Interviewer: The target is an MmcQ/YjbR family DNA-binding protein from Actinomycetospora, possibly a single domain of it: MATIEDVLSLGSSLERSYPVHVRRCLKFRVGQIVYVAFSLDETVMGFAFPKEERAALVAAQPDRFRLPRASELRFHWVEADLATLDPVEAREFVVDAWRMVVPKKLTRAYDLAHPHGPG

The starting design is a nanobody, numbered sequentially along its chain: QVQLQESGGGLVQAGGSLRLSCTTSGLTFRINVASWFRQAPGEEREFVGAINKDDGSTDYADSVKGRFTISRDNAKNTFYLQMNSLKTEDTAVYYCAAGRSEVVRIEEYYSYWGQGTQVTVSS

Backbone model:
């Protein structure tokens, strides 16, 4: 099962990415864009995720993923219970989310350097 | 996760044609390049060809250029290998593979693999 500690170093080290707390909740940002956010108790990870794919993900695995609240449905966003993910899986979602908020040349460079993903 | 399933393999006469399919499911937004590799008995697995999902550009091994064509049907989440003018040396297990990187010829850059489908070309 994953915890916030399994993704913290990644969120701090991905190019242009930095951690920040907003009202005591940890977020990973690129510039002004939040691409990962954690609940106050650190059990839920929200992350950027294609709107076109998220309904199918939630339908297939409703014990692991959920849609965001109604006010957030217009954004490319989904939520996961961290305890239901393994650490490698959680890191892969963080990198996927980061890819959505940086220029393509950075994602190409990352993918070339990491043929096996974030580990 | 991304899952790949090949189909369409079988026995065919030299000079004949066969179409292989690779159906993708799961987190398919992770796929930027899809490819076919093949492995004959006692040999290393070799690159056959690849297609870039975004722009449709293709790359082929010299041994199959002009005979094999890769195409895609994004609505069906399926990639195809059309094999024409088959030769006995095309006999192999054919694997579908998918990855994120634009490096197309190197197995290491493909994170997702199918189980393989046998193609046998008889003389």
């Amino acid at each position: 099962m994953a915890t916030i500690e399994d993704v913290l170093s990644l969120g701090s080290s991905l190019e242009r990415s930095y951690p920040v707390h907003v009202r005591r909740c940890l977020k990973f940002r690129v510039g002004q864009i939040v691409y990962v956010a954690f609940s106050l108790d650190e059990t839920v990870m929200g992350f950027a995720f294609p709107k076109e794919e998220r309904a199918a993900l939630v339908a297939a695995q409703p014990d692991r993923f959920r849609l965001p609240r109604a006010s957030e449905l217009r954004f490319h966003w989904v939520e996961a219970d961290l305890a239901t993910l393994d650490p490698v899986e959680a890191r892969e979602f963080v990198v996927d989310a980061w890819r959505m908020v940086v220029p393509k040349k950075l994602t190409r460079a990352y993918d070339l350097a990491h043929p096996h993903g974030p580990g | 996760q991304v899952q790949l399933q090949e189909s369409g393999g079988g026995l065919v006469q030299a000079g004949g044609s066969l179409r292989l399919s690779c159906t993708t499911s799961g987190l398919t937004f992770r796929i930027n390049v899809a490819s076919w590799f093949r492995q004959a008995p006692g040999e290393e697995r070799e690159f056959v060809g690849a297609i870039n999902k975004d722009d449709g550009s293709t790359d082929y091994a010299d041994s199959v250029k002009g005979r094999f064509t890769i195409s895609r049907d994004n609505a069906k989440n399926t990639f195809y290998l059309q094999m024409n003018s088959l030769k006995t040396e095309d006999t192999a297990v054919y694997y579908c593979a998918a990855g994120r990187s634009e490096v197309v010829r190197i197995e290491e850059y493909y994170s997702y693999w199918g189980q393989g489908t046998q193609v046998t070309v008889s003389s």

How does it sit?

Designer: In CDR1, Leu27 rests on the target's Phe49 and Phe93, Phe29 lies against Phe49, Pro50, Glu53 and Asp96, and Arg30 forms salt bridges with Glu92 and Asp96. CDR3 runs along the target from Asp96 to His116. Every structure and binding change here is a computational prediction rather than a measurement.

Interviewer: The first round makes the CDR3 replacement S111K. What happens?

Designer: It is expected to be a stronger binder and becomes the baseline. Serine only grazes the target's Pro115, whereas lysine reaches Glu92 for a salt bridge, packs against His116 and hydrogen-bonds to its backbone. Length and positive charge probably both help. The binder's Glu108 meanwhile gives up its packing on Pro115 and His116, and now bonds to His116 through its backbone.

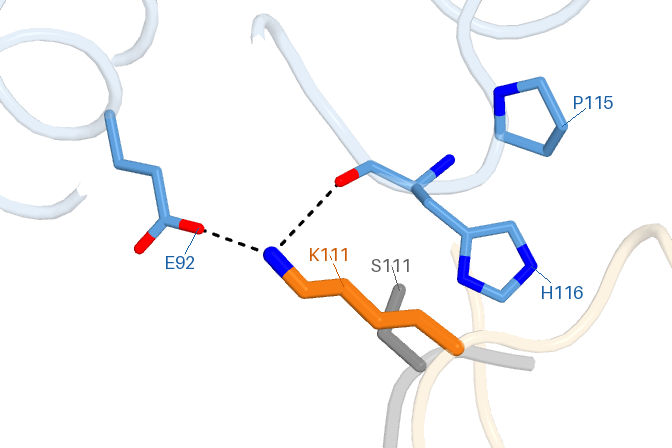
S111K near the target's Glu92, Pro115 and His116, with the old side chain gray, the new one orange and target residues blue. Only one of the repeated predictions is pictured each time, with dashes for its possible hydrogen bonds; the description keeps to bonds found in a majority of the models.

Interviewer: What about R100F with K111S?

Designer: The pair is computed to be strongly unfavorable, and no reliable pose emerges. The binder's Arg100 lies against the target's Arg99 and Asp111. Phenylalanine would remove a like-charge pairing but also any attraction to the aspartate, while serine abandons Glu92. Their shares are unclear.

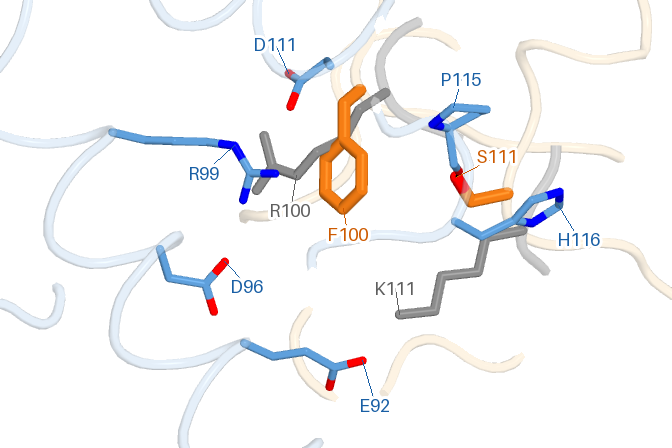
R100F and K111S, with the target's Glu92, Asp96, Arg99, Asp111 and His116.

Interviewer: And N32K, in CDR1?

Designer: Predicted binding is essentially unchanged, so the baseline stays. Asparagine brushes the target's Asp111, and lysine finds no lasting partner despite its complementary charge.

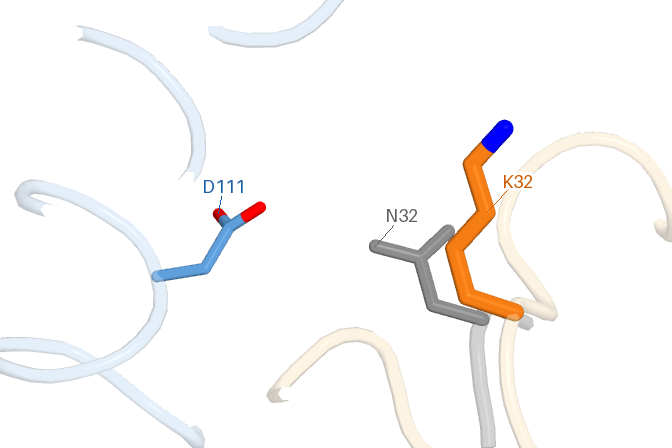
N32K and the target's Asp111.

Interviewer: Next is R30H with K111L.

Designer: Expect a much weaker binder, with no dependable pose. Both original side chains pair with the target's Glu92, and Arg30 also engages Asp96. Mostly neutral histidine and nonpolar leucine probably leave that acidic patch without partners.

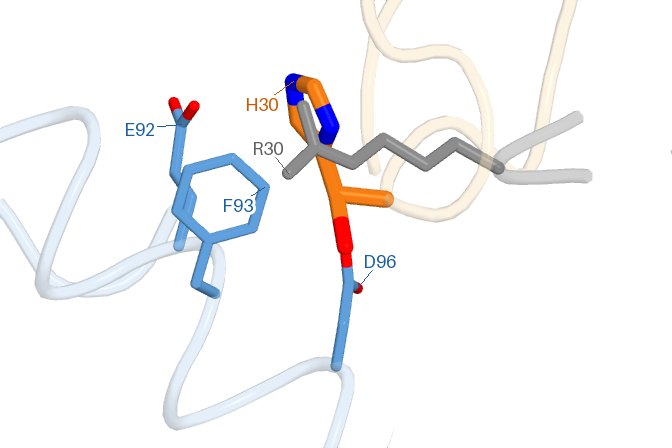
R30H beside the target's Glu92, Phe93 and Asp96.

Interviewer: How about R30I with E102S?

Designer: This is computed to be highly unfavorable, and the pose is uncertain. The binder's Glu102 has no steady contact in this baseline, so I suspect isoleucine's inability to form Arg30's salt bridges, though neither replacement is isolated.

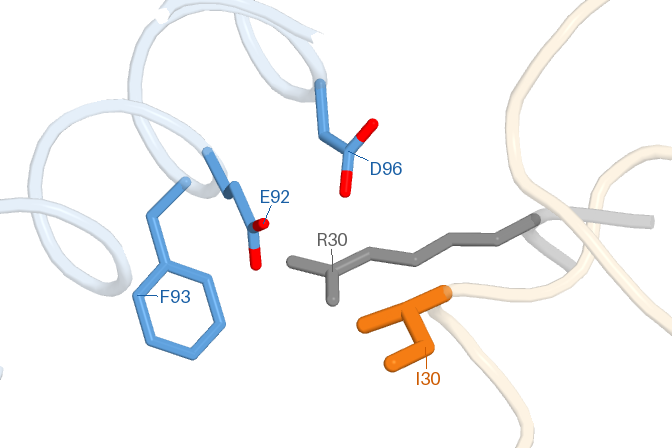
R30I with the target's Glu92, Phe93 and Asp96.

Interviewer: What do L27D and N32A do?

Designer: They give what is expected to be a far weaker binder, with no convincing placement. Asn32 contributes little contact, but Leu27 covers the target's Phe49 and Phe93. Burying a charged aspartate against those rings is a plausible cost.

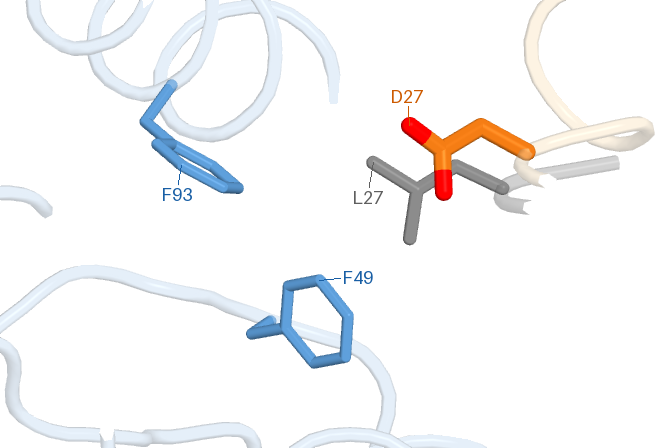
L27D beside the target's Phe49 and Phe93.

Interviewer: And E102D with K111S?

Designer: That is computed to be unfavorable. Asp102 gains a salt bridge to the target's Arg108, and the binder's Glu108 regains its earlier contacts. Apparently these don't make up for serine losing lysine's hold on Glu92 and His116.

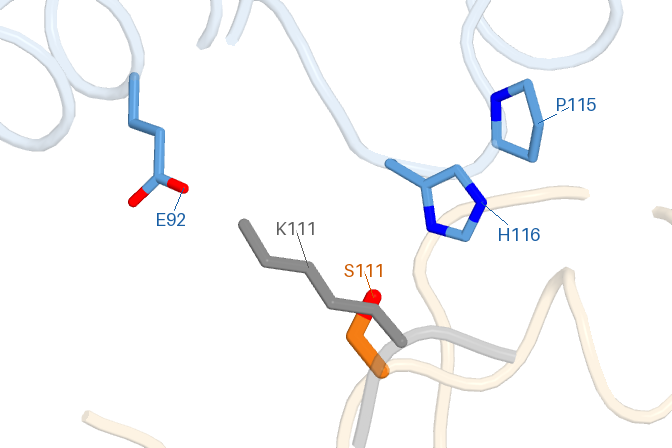
K111S near the target's Glu92, Pro115 and His116.

Interviewer: Then comes F29L with Y110R.

Designer: A much weaker binder is expected, and the model cannot place it reliably. The binder's Tyr110 only skims the target's His116, while Phe29 spans Phe49, Pro50, Glu53 and Asp96. Leucine may fill that space poorly, but the new arginine could also contribute.

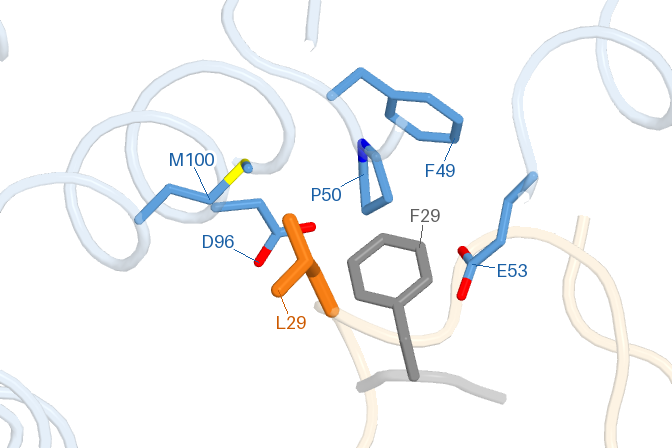
F29L among the target's Phe49, Pro50, Glu53, Asp96 and Met100.

Interviewer: What does K111L do alone?

Designer: It is computed to be unfavorable. Leucine still packs against the target's His116, and the binder's Glu108 recovers its original contacts, but the Glu92 salt bridge and lysine's hydrogen bond disappear. That suggests the charged tip matters beyond bulk.

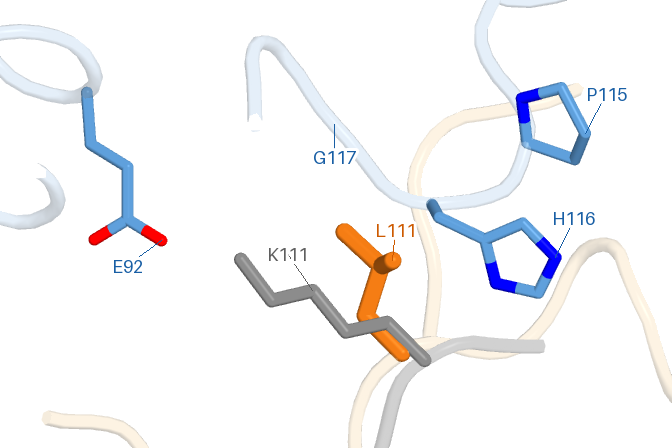
K111L with the target's Glu92, Pro115, His116 and Gly117.

Interviewer: And N32H with K111Q?

Designer: This design is expected to be a far weaker binder. Glutamine hydrogen-bonds to the target's Pro115 backbone but loses Glu92 and His116, and His32 finds no stable partner. The binder's Tyr109 gains a bond to the Leu112 backbone, while its Arg100 and Glu108 lose contacts. The missing charge probably contributes, without clearly explaining so large a drop.

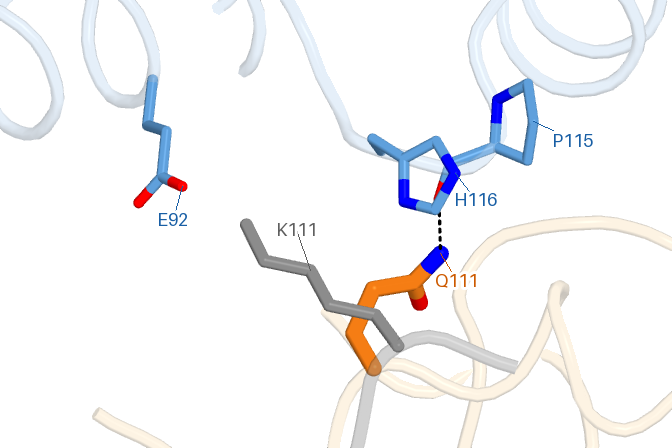
K111Q near the target's Glu92, Pro115 and His116.

Interviewer: What about E108R, in CDR3?

Designer: The replacement is computed to be favorable and joins Lys111 in the baseline. Either residue hydrogen-bonds to the target's His116 through its own backbone, so the contacts don't explain the gain. Longer-range electrostatics is one possibility.

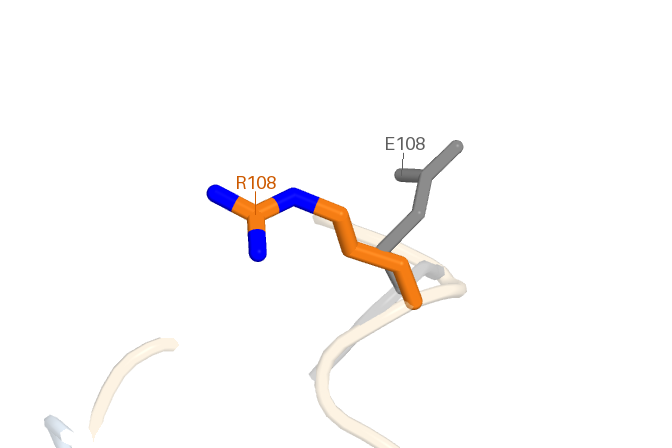
E108R, with no target residue close enough to draw.

Interviewer: The next round combines F29Y and R30W.

Designer: The combination is computed to be very unfavorable, and the pose shifts. Tyr29 keeps the target's Phe49 and Pro50 but loses Asp96, and Trp30 trades arginine's salt bridges for packing on Phe93. The binder's Leu27 slides from the phenylalanines to Leu57. New hydrogen bonds to Glu53 and a salt bridge from the binder's Asp54 to Lys104 seem poor compensation.

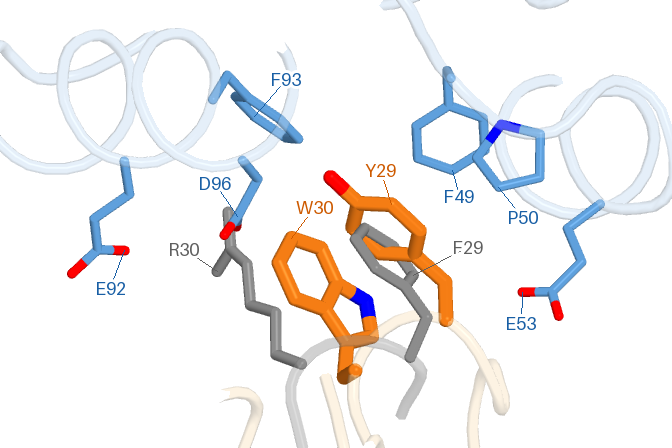
F29Y and R30W among the target's Phe49, Pro50, Glu53, Glu92, Phe93 and Asp96.

Interviewer: How does D54E, in CDR2, fare with K111S?

Designer: The result is expected to be a weaker binder. The longer Glu54 forms a salt bridge with the target's Lys104, which aspartate scarcely reaches. Ser111 touches His116 and bonds to the Pro115 backbone, but losing Glu92 probably outweighs that.

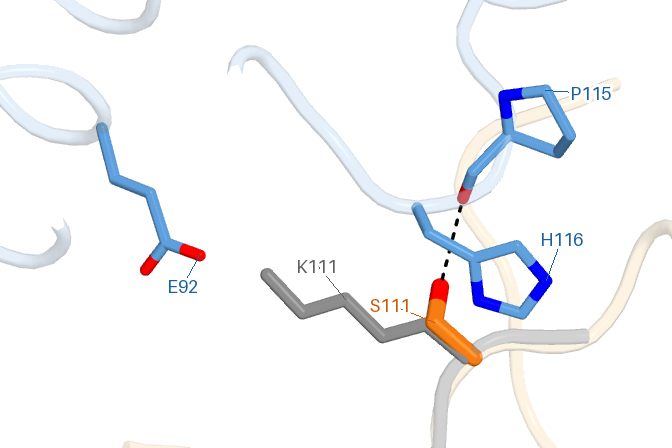
K111S beside the target's Glu92, Pro115 and His116.

Interviewer: And R30E with V103Q?

Designer: They are computed to be severely unfavorable, leaving no trustworthy pose. The binder's Val103 has only a glancing contact with the target's Leu112. The likelier cause is Glu30, whose negative charge would face Glu92 and Asp96.

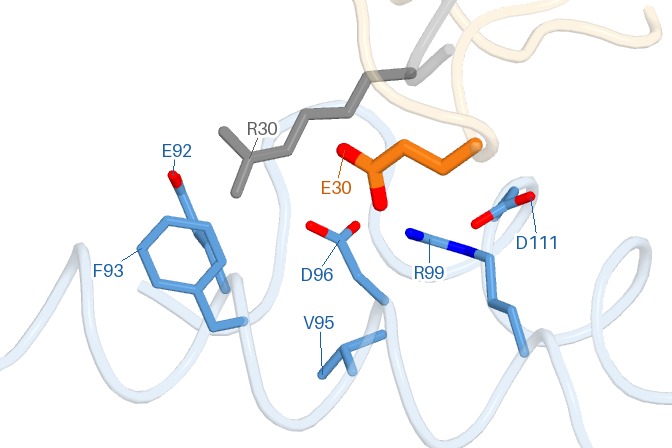
R30E laid onto the earlier design's pose, near target residues including Glu92 and Asp96.

Interviewer: What of S101R with Y109P?

Designer: A far weaker binder is expected, with its placement unresolved. Arginine could crowd the target's Asp111 and Leu112, which serine just touches. Proline removes the ring resting on Pro115 and may distort CDR3. Either could be responsible.

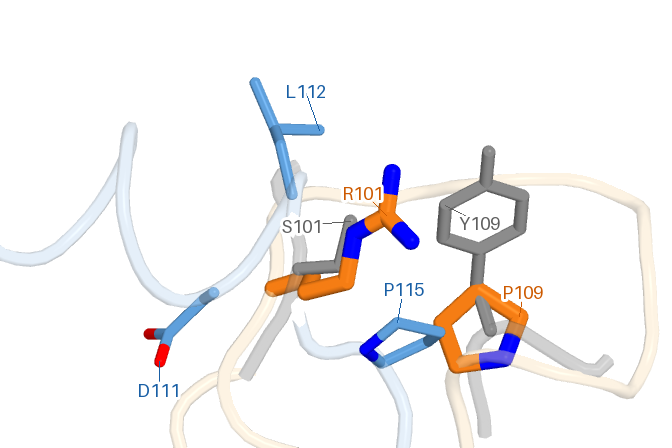
S101R and Y109P with the target's Asp111, Leu112 and Pro115.

Interviewer: What does N32K do on the present baseline?

Designer: It is computed to be about neutral and isn't kept. Neither side chain holds a steady target contact.

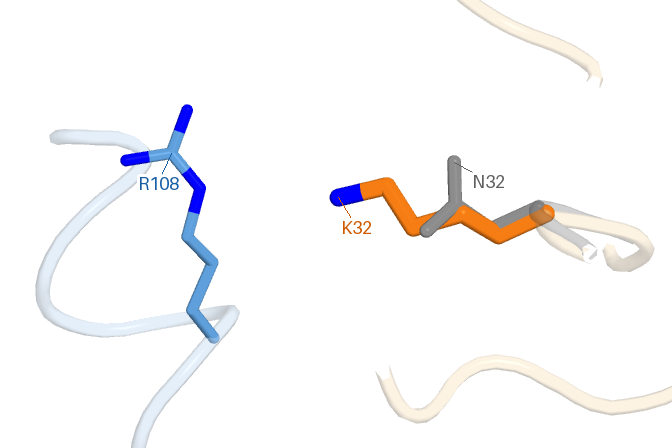
N32K and the target's Arg108.

Interviewer: And N32K together with D54E?

Designer: This is expected to be a stronger binder, and both enter the baseline. Neither new residue makes a lasting contact, even with the target's Lys104, so the contacts offer no explanation. Since N32K alone is neutral, Glu54 probably matters, by itself or in combination.

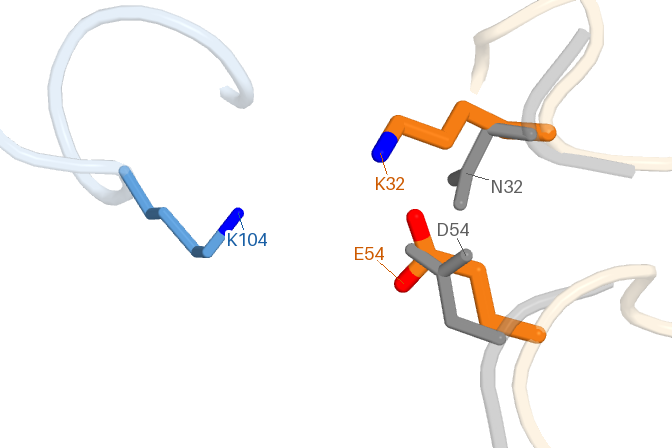
D54E and N32K with the target's Lys104.

Interviewer: How about R30H with Y109W?

Designer: That is computed to be heavily unfavorable, with no settled pose. Histidine would probably lose the salt bridges to the target's Glu92 and Asp96, and tryptophan may not fit where tyrosine meets Leu112 and Pro115. The effects can't be separated.

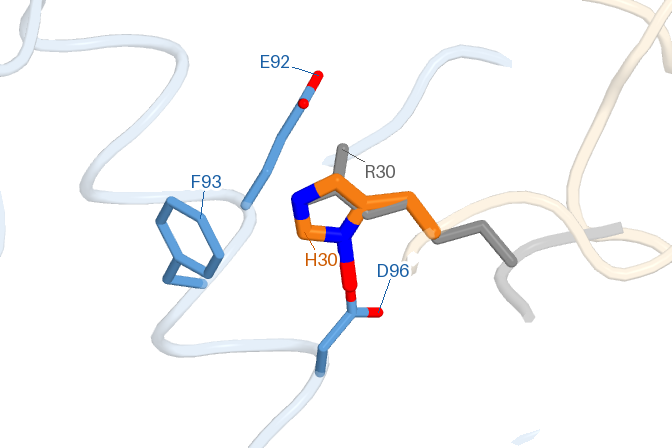
R30H near the target's Glu92, Phe93 and Asp96.

Interviewer: Which design comes out best overall?

Designer: The one carrying N32K, D54E, E108R and S111K. It is expected to be a far stronger binder than the start, and its interface is confidently predicted.

Its sequence is: QVQLQESGGGLVQAGGSLRLSCTTSGLTFRIKVASWFRQAPGEEREFVGAINKEDGSTDYADSVKGRFTISRDNAKNTFYLQMNSLKTEDTAVYYCAAGRSEVVRIERYYKYWGQGTQVTVSS

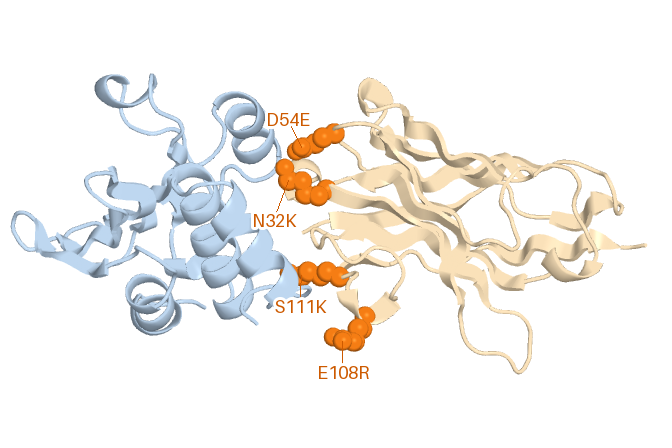
The final complex, target pale blue and binder pale orange, with side chains that differ from the start as orange spheres.

Interviewer: So what does this target want?

Designer: The predictions favor long, positive side chains at its acidic helix face: the binder's Arg30 for Glu92 and Asp96, and Lys111 for Glu92 and the His116 loop. They also favor hydrophobic packing, with Leu27 on the target's Phe93, Phe29 on Phe49, and Tyr109 on Leu112 and Pro115. The binder's Arg100 and Glu102 pair with the target's Asp111 and Arg108, respectively. Arginine at binder position 108 and the Lys32 and Glu54 pair are favored for less clear reasons.

Avoid removing the positive charge at binder positions 30 and 111, and be wary of acid at 27, a smaller residue at 29 or proline at 109. The evidence is firmest at 111, since the other warnings come from paired replacements.